Reshaping a minibinder against a superinfection exclusion protein

The binder covered a mixed surface on its target, a superinfection exclusion protein, reaching from strands across loops to helices. Aromatic and aliphatic side chains lay there among acidic groups and exposed backbone. The binder, 65 residues long, met this surface with two helices and the loop between them.

Target sequence: MKLRVWHIPQVPGKPFYISVNDIREAKKVMDILAAYDLFQLENNIKPDFCNTSGVQQWDEQRNEWYDWDIETEDDYFNNVDEYLENDEEIQKFSEELFSQLKGAVG

Starting binder sequence: QIPSKKRSKTILERLVRQSAKNIKYSKDKEELKEMKKKEIIILAAYFNIDSSELLKELEELVKAQ

Predicted starting complex, target first:
Amino acid sequence: MKLRVWHIPQVPGKPFYISVNDIREAKKVMDILAAYDLFQLENNIKPDFCNTSGVQQWDEQRNEWYDWDIETEDDYFNNVDEYLENDEEIQKFSEELFSQLKGAVG
Amino acid sequence: QIPSKKRSKTILERLVRQSAKNIKYSKDKEELKEMKKKEIIILAAYFNIDSSELLKELEELVKAQ
Repeated sequence: MKLRVWHIPQVPGKPFYISVNDIREAKKVMDILAAYDLFQLENNIKPDFCNTSGVQQWDEQRNEWYDWDIETEDDYFNNVDEYLENDEEIQKFSEELFSQLKGAVG
Repeated sequence: QIPSKKRSKTILERLVRQSAKNIKYSKDKEELKEMKKKEIIILAAYFNIDSSELLKELEELVKAQ
């Protein structure tokens, strides 16, 4: 299964792509890039950009990328955050990452 | 230049979710919220997509946080 993150730091600008091995890696990469964008705003490095990101999966039959989704036995997901919302290790990673931006109580 | 309608909707829907998250972690939540609302209106117009549902979703996500 071939996956990539697409990240646009300033819509409607050019996407930046990162190949990833699985959806957990995709989530971490998305959060790192988003946190760094917010870090730059909060520290007056640059005006905040209008950022967005997601995950694409390769369709081998059509030879094209499409928006990632997954069907499990009981559920369907097309949002990485919702799919991983009960993953405690990923949630801890994300909270620790974003908490540092404010010097905030974690 | 302008992505397909489907791709444009994906970009904007993901932008709304990212904006809510940025607001959650910002120092100046009300200021950032107003900035993101203006950006959504401008970009929806650029992509020829109605902004009303996007703004409604932003409000719902921010309230849930």

All structures and binding outcomes here were predictions drawn from modeled interfaces, not measurements. Each round began from the parent sequence, the best design up to that point. Replaced positions always belonged to the binder, and the residues they contacted to the target.

Round 1 made three replacements in helix 1: R to W at position 7, L to Q at position 15 and K to I at position 21. R7 had rested on the target's W6, and L15 on C50 and T52. K21 had touched F98 and paired with D31, close to the like charge of the target's K27. Computationally, the variant bound comparably to the parent sequence, which was retained. W7 reached D67, W68 and N78, Q15 hydrogen-bonded to N51 and T52, and I21 kept only F98. The binder shifted position, and gains may have offset losses.

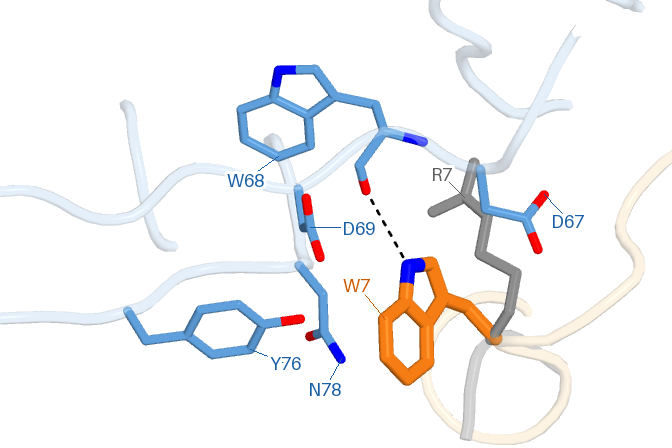
R to W at position 7 near target D67, W68 and N78, with the old binder laid onto the new pose (old side chain gray, new orange, target residues blue). The close-ups each come from a single predicted structure, whose polar contacts are dashed; the description keeps to bonds found in a majority of the models.

Round 2 tried R to Y at position 7, beside the target's W6, and R to Y at position 17, which had formed a salt bridge with E82. Predicted affinity fell, and the pair was dropped. Y7 only grazed W6, P15 and Q56, while Y17 hydrogen-bonded to N79 and E82. The looser contact at position 7 was a plausible cost.

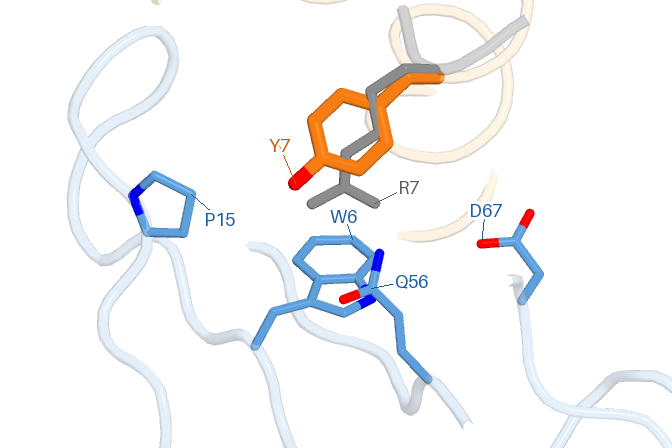
R to Y at position 7, with target W6, P15, Q56 and D67.

Round 3 changed S to A at position 26, a loop residue that brushed the target's E42. The variant was computed to be equivalent to the parent sequence and was not kept. A26 made only glancing contact with L38 and E42, suggesting that the hydroxyl had contributed little.

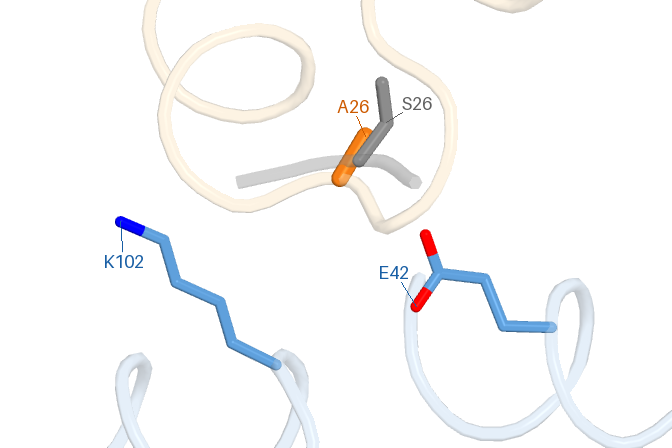
S to A at position 26, with target E42 and K102.

Round 4 made R to Y at position 17 alone, removing the salt bridge to the target's E82. The modeled complex was stabilized, and this became the parent sequence. Y17 lay against N79 and hydrogen-bonded to it, so a ring bearing a hydroxyl apparently suited this polar patch. The comparison also pointed to Y7 as the liability in round 2.

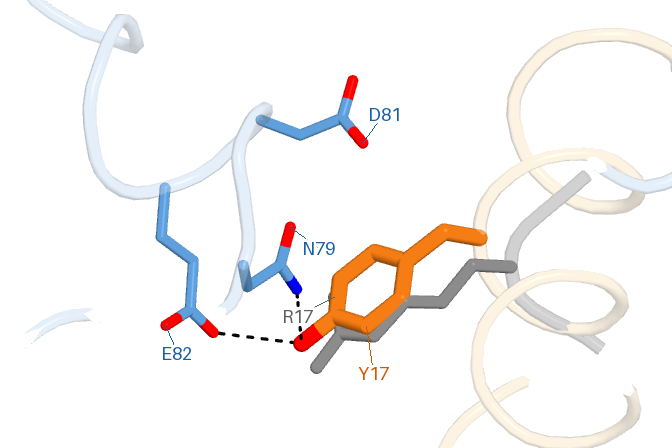
R to Y at position 17, with target N79, D81 and E82.

Round 5 changed T to L at position 10 in helix 1, where threonine had touched and hydrogen-bonded to the target's D67. The result was predicted to be an inferior binder and was set aside. L10 contacted W6 and D67, but its side chain could donate no hydrogen bond, and hydrocarbon was probably a poor neighbor for the carboxylate.

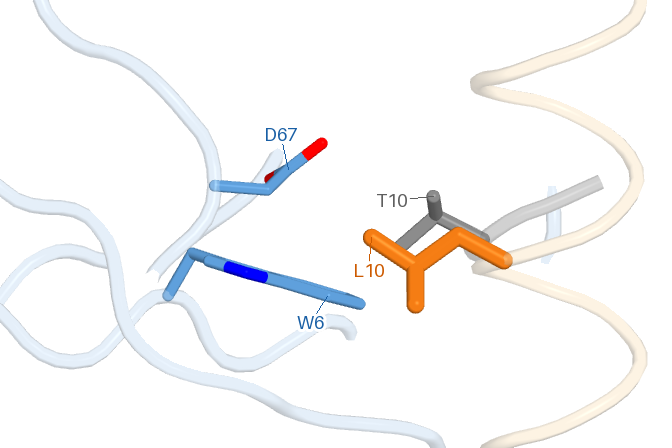
T to L at position 10, with target W6 and D67.

Round 6 combined R to S at position 14, L to S at position 15 and, in helix 2, F to R at position 47. R14 had engaged the target's W6, S53, N79 and D81, L15 had covered C50 and T52, and F47 had met V11. Predicted binding was far weaker, and the parent sequence stayed. The variant could not be placed reliably on the target. Losing two hydrophobic side chains was a likely cause, though neither was tested alone.

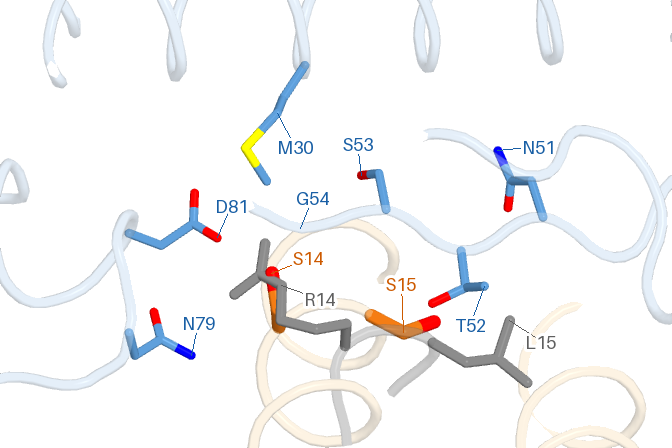
R to S at position 14 and L to S at position 15, with target N51, T52, S53, N79 and D81.

Round 7 paired R to N at position 7, over the target's W6, with E to A at position 39, a helix 2 residue against C50. Computationally, the variant compared very unfavorably with the parent sequence and was discarded. N7 merely skimmed Q56 and D67, while A39 still met C50. The binder's I11 also lost I8 and V11, so this end of helix 1 may have loosened.

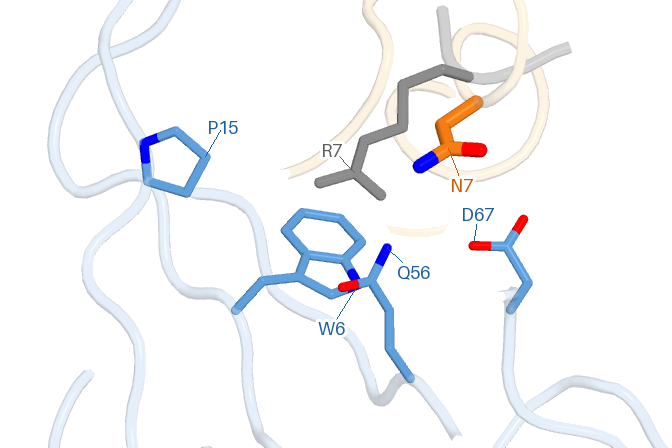
R to N at position 7, with target W6, P15, Q56 and D67.

Round 8 changed S to A at position 8, a helix 1 residue with no consistent partner on the target. Predicted affinity dropped, so serine stayed. A8 had no lasting contact either, and the contacts did not explain the result.

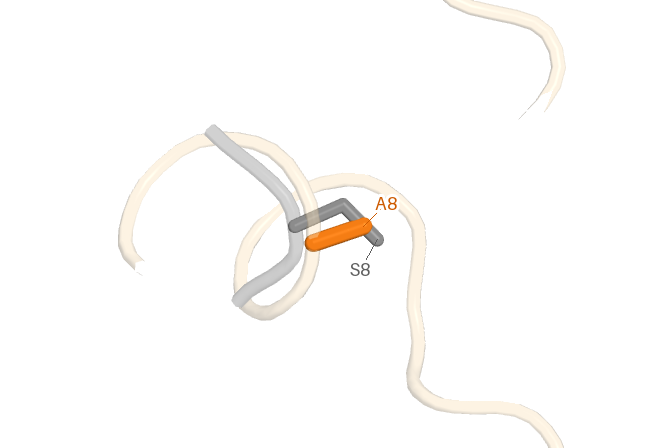
S to A at position 8, with no target residue near enough to draw.

Round 9 introduced R to M at position 7, Y to H at position 17 and Y to I at position 46. R7 had touched the target's W6 and paired with D67, Y17 had held N79, and Y46 in helix 2 had leaned on P12. The variant was computed to be far worse than the parent sequence and was dropped. M7 and I46 found no regular partners, and H17 scarcely reached N79. Thinning three contact sites together probably accounted for the loss, in unknown shares.

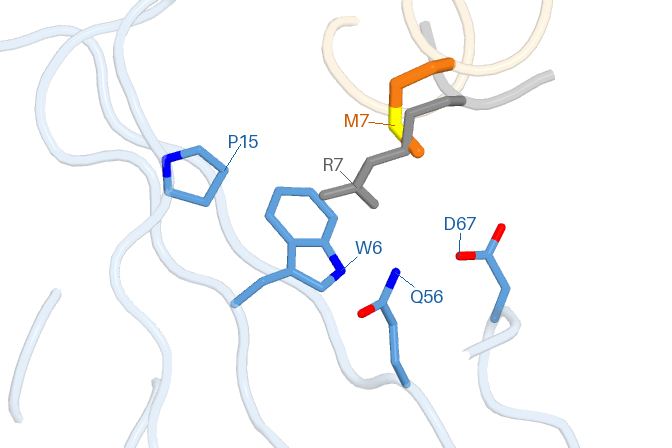
R to M at position 7, with target W6, P15, Q56 and D67.

Round 10 made N to M at position 22 in helix 1 and E to N at position 39. N22 had touched the target's F49 and hydrogen-bonded to N51, while E39 had rested on C50. The modeled complex was stabilized, and both replacements entered the parent sequence. M22 spread across D37, L38 and F49, and N39 kept C50 while adding a hydrogen bond to the F49 backbone. The wider nonpolar contact, the new bond or the removal of a charge near an acidic surface could each have helped.

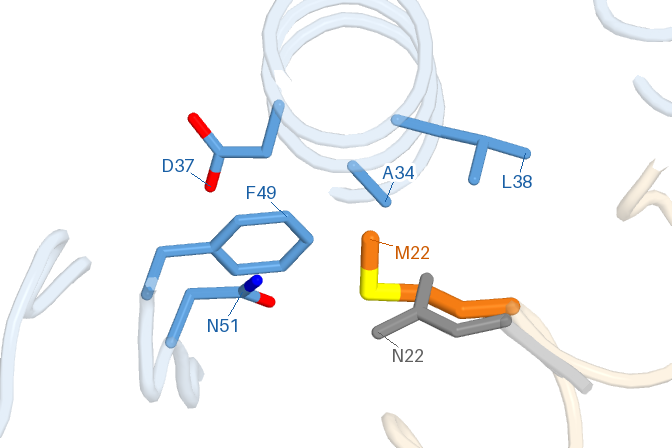
N to M at position 22, with target A34, D37, L38, F49 and N51.

Round 11 tried R to H at position 7 and I to E at position 11. R7 had engaged the target's W6 and D67, and I11, a helical turn along, had nestled among W6, I8 and V11. The variant was predicted to be a far inferior binder and was rejected. No dependable bound arrangement emerged. Burying a carboxylate in that hydrophobic cluster would probably have been costly, although H7 may have contributed.

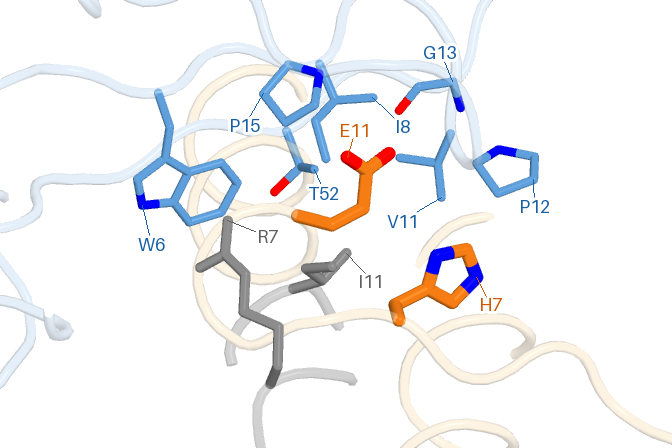
I to E at position 11 and R to H at position 7, laid onto the earlier pose, with target W6, I8, V11 and T52.

Round 12 changed Y to L at position 25 in helix 1, where tyrosine had lain against the target's F98 and E95 and hydrogen-bonded to the latter. Predicted binding was much weaker, so tyrosine stayed. L25 kept F98 but lost E95, and the binder's K24 lost its salt bridge to E95 too. Hydrophobic contact alone seemed insufficient here.

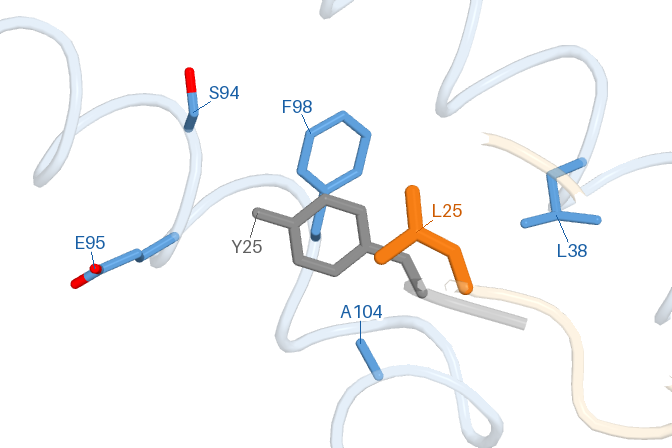
Y to L at position 25, with target L38, E95 and F98.

Round 13 tried Y to K at position 25, again replacing the ring that met the target's E95 and F98. Computationally, this variant bound far less favorably than the parent sequence and was discarded. K25 touched F98 but formed no salt bridge with E95, and the one from the binder's K24 vanished again. Together, these two rounds suggested that the site favored a ring with a polar tip.

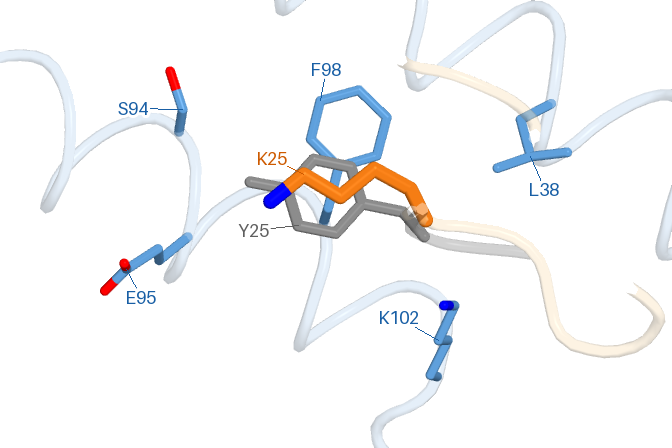
Y to K at position 25, with target E95, F98 and K102.

Round 14 combined Y to F at position 17 with L to F at position 32. In this parent sequence, Y17 had contacted the target's N79 and hydrogen-bonded to E82, while L32 in helix 2 had lightly brushed L38 and L41. Predicted affinity fell, and neither was kept. F17 lay against D81 and E82 with no hydroxyl to offer. F32 reached L41 and F49, but the binder's M35 lost L41 and N39 lost its bond to F49, perhaps through crowding.

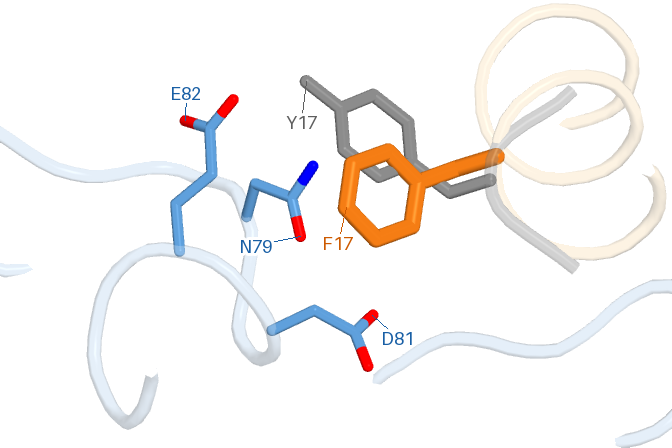
Y to F at position 17, with target N79, D81 and E82.

Round 15 made L to F at position 43 and F to Y at position 47, both in helix 2. Each old residue had touched the target's V11, and L43 had also met C50. The variant was computed to be better and became the parent sequence. F43 added P12 to those contacts and Y47 stayed on V11, although the binder's I11 lost V11. Fuller coverage of this nonpolar loop was a plausible reason, but the two replacements were not separated.

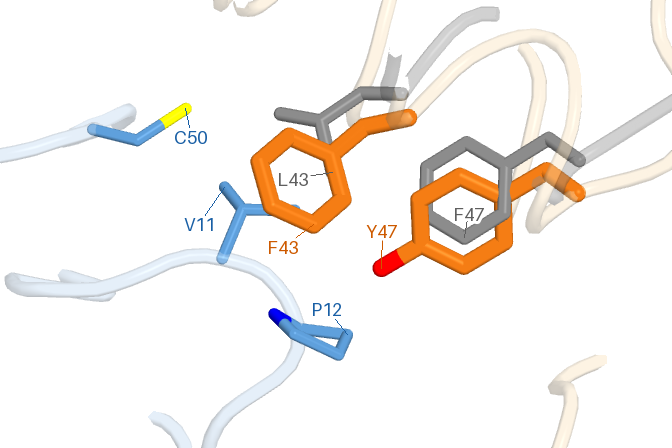
L to F at position 43 and F to Y at position 47, with target V11, P12 and C50.

Round 16 introduced Q to S at position 18, S to A at position 26 and K to A at position 36. Q18 in helix 1 had rested on the target's N51 and T52, S26 had grazed L38 and E42, and K36 in helix 2 had touched F49 and bonded to its backbone. The modeled complex was stabilized, and all three were carried forward. S18 hydrogen-bonded to the N51 backbone, while both alanines made only faint contact. The binder's M22 gained D37 and L38, and L32 gained L41, so smaller side chains may have let their neighbors settle closer.

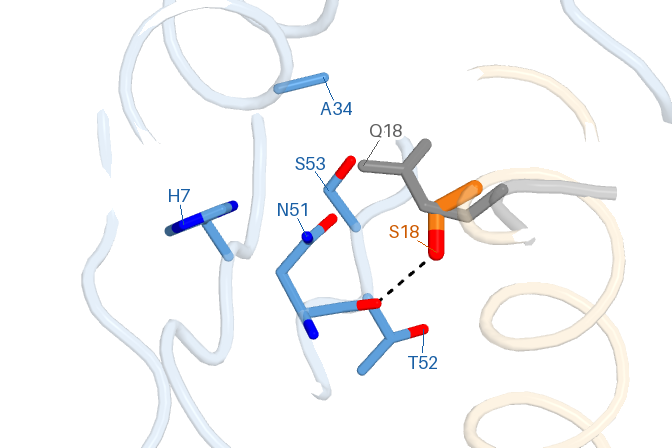
Q to S at position 18, with target N51, T52 and S53.

Round 17 made R to S at position 14 alone. This arginine had contacted the target's W6, hydrogen-bonded to S53 and N79, and paired with D81. The variant was predicted to be an equivalent binder, and the parent sequence stayed. S14 kept W6 and the bond to the S53 backbone, so the lost polar contacts apparently added little net benefit. That shifted suspicion for round 6 toward positions 15 and 47.

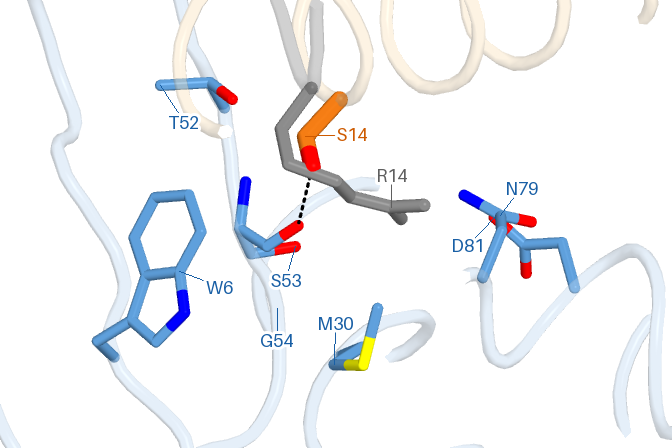
R to S at position 14, with target W6, S53, N79 and D81.

Round 18 paired S to N at position 18 with K to E at position 27 in the loop. S18 had bonded to the target's N51, and the binder's K27 had lain against E42, bonding to it through its own backbone. Predicted binding was about the same, and neither was adopted. N18 hydrogen-bonded to N51 and S53. E27 brought a like charge near E42 but kept the backbone bond, which may explain why the reversal was tolerated.

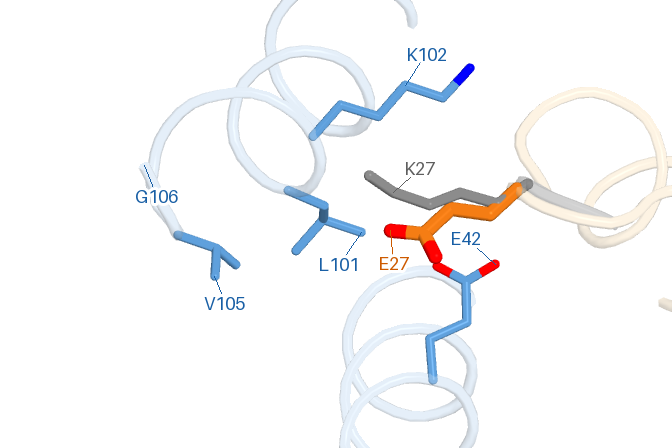
K to E at position 27, with target E42, L101, K102 and V105.

Round 19 changed M to R at position 22 and K to A at position 24. M22 had sat among the target's A34, D37, L38 and F49, while K24 by then had no consistent partner. Computationally, the variant compared unfavorably with the parent sequence and was dropped. R22 held only F49, bonding to its backbone. Lost contact with the target's helix was the likelier cause, though A24 could not be excluded.

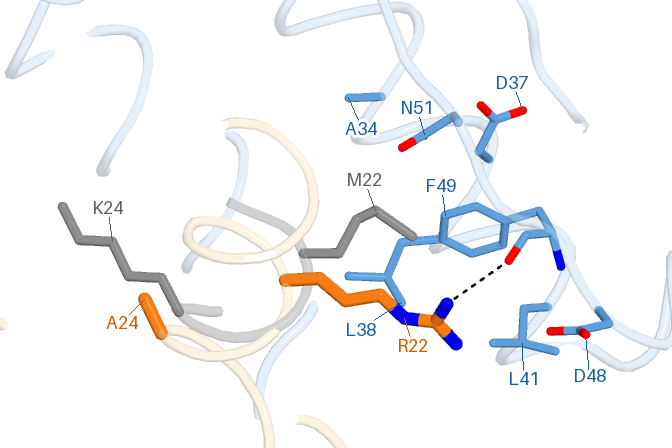
M to R at position 22 and K to A at position 24, with target A34, D37, L38 and F49.

The best design overall came from round 16 and was predicted to bind far better than the start. It had acquired Y17, S18, M22, A26, A36, N39, F43 and Y47.

Final binder sequence: QIPSKKRSKTILERLVYSSAKMIKYAKDKEELKEMAKKNIIIFAAYYNIDSSELLKELEELVKAQ

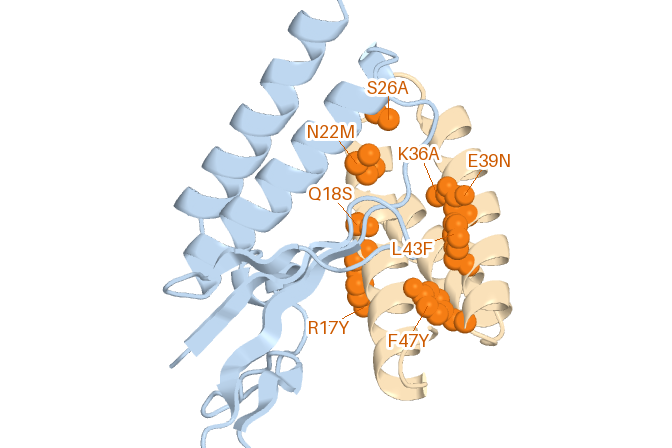
The final complex, with the target pale blue, the binder pale orange and side chains that differ from the start as orange spheres.

The predictions favored a hydrophobic center: binder I11 against target W6 and I8, L15 on C50 and T52, M22 beside L38 and F49, and aromatic rings at binder positions 43, 46 and 47 over V11 and P12. They also favored neutral polar residues at positions 18 and 39, which bonded to the target's loop backbone. All of this evidence came from combined replacements.

Single replacements gave firmer support to three hydroxyl-bearing binder residues: T10 at target D67, Y17 at N79, and especially Y25 near F98 and E95. S8 was preferred to alanine for no visible reason. Arginine remained the safest choice at position 7, where only tryptophan broke even, alongside other replacements and in a shifted pose. Positions 14, 26 and 27 tolerated the replacements tried. The predictions argued against leucine at position 10, against leucine or lysine at position 25 and, less certainly, against charged side chains at positions 11, 22 and 47.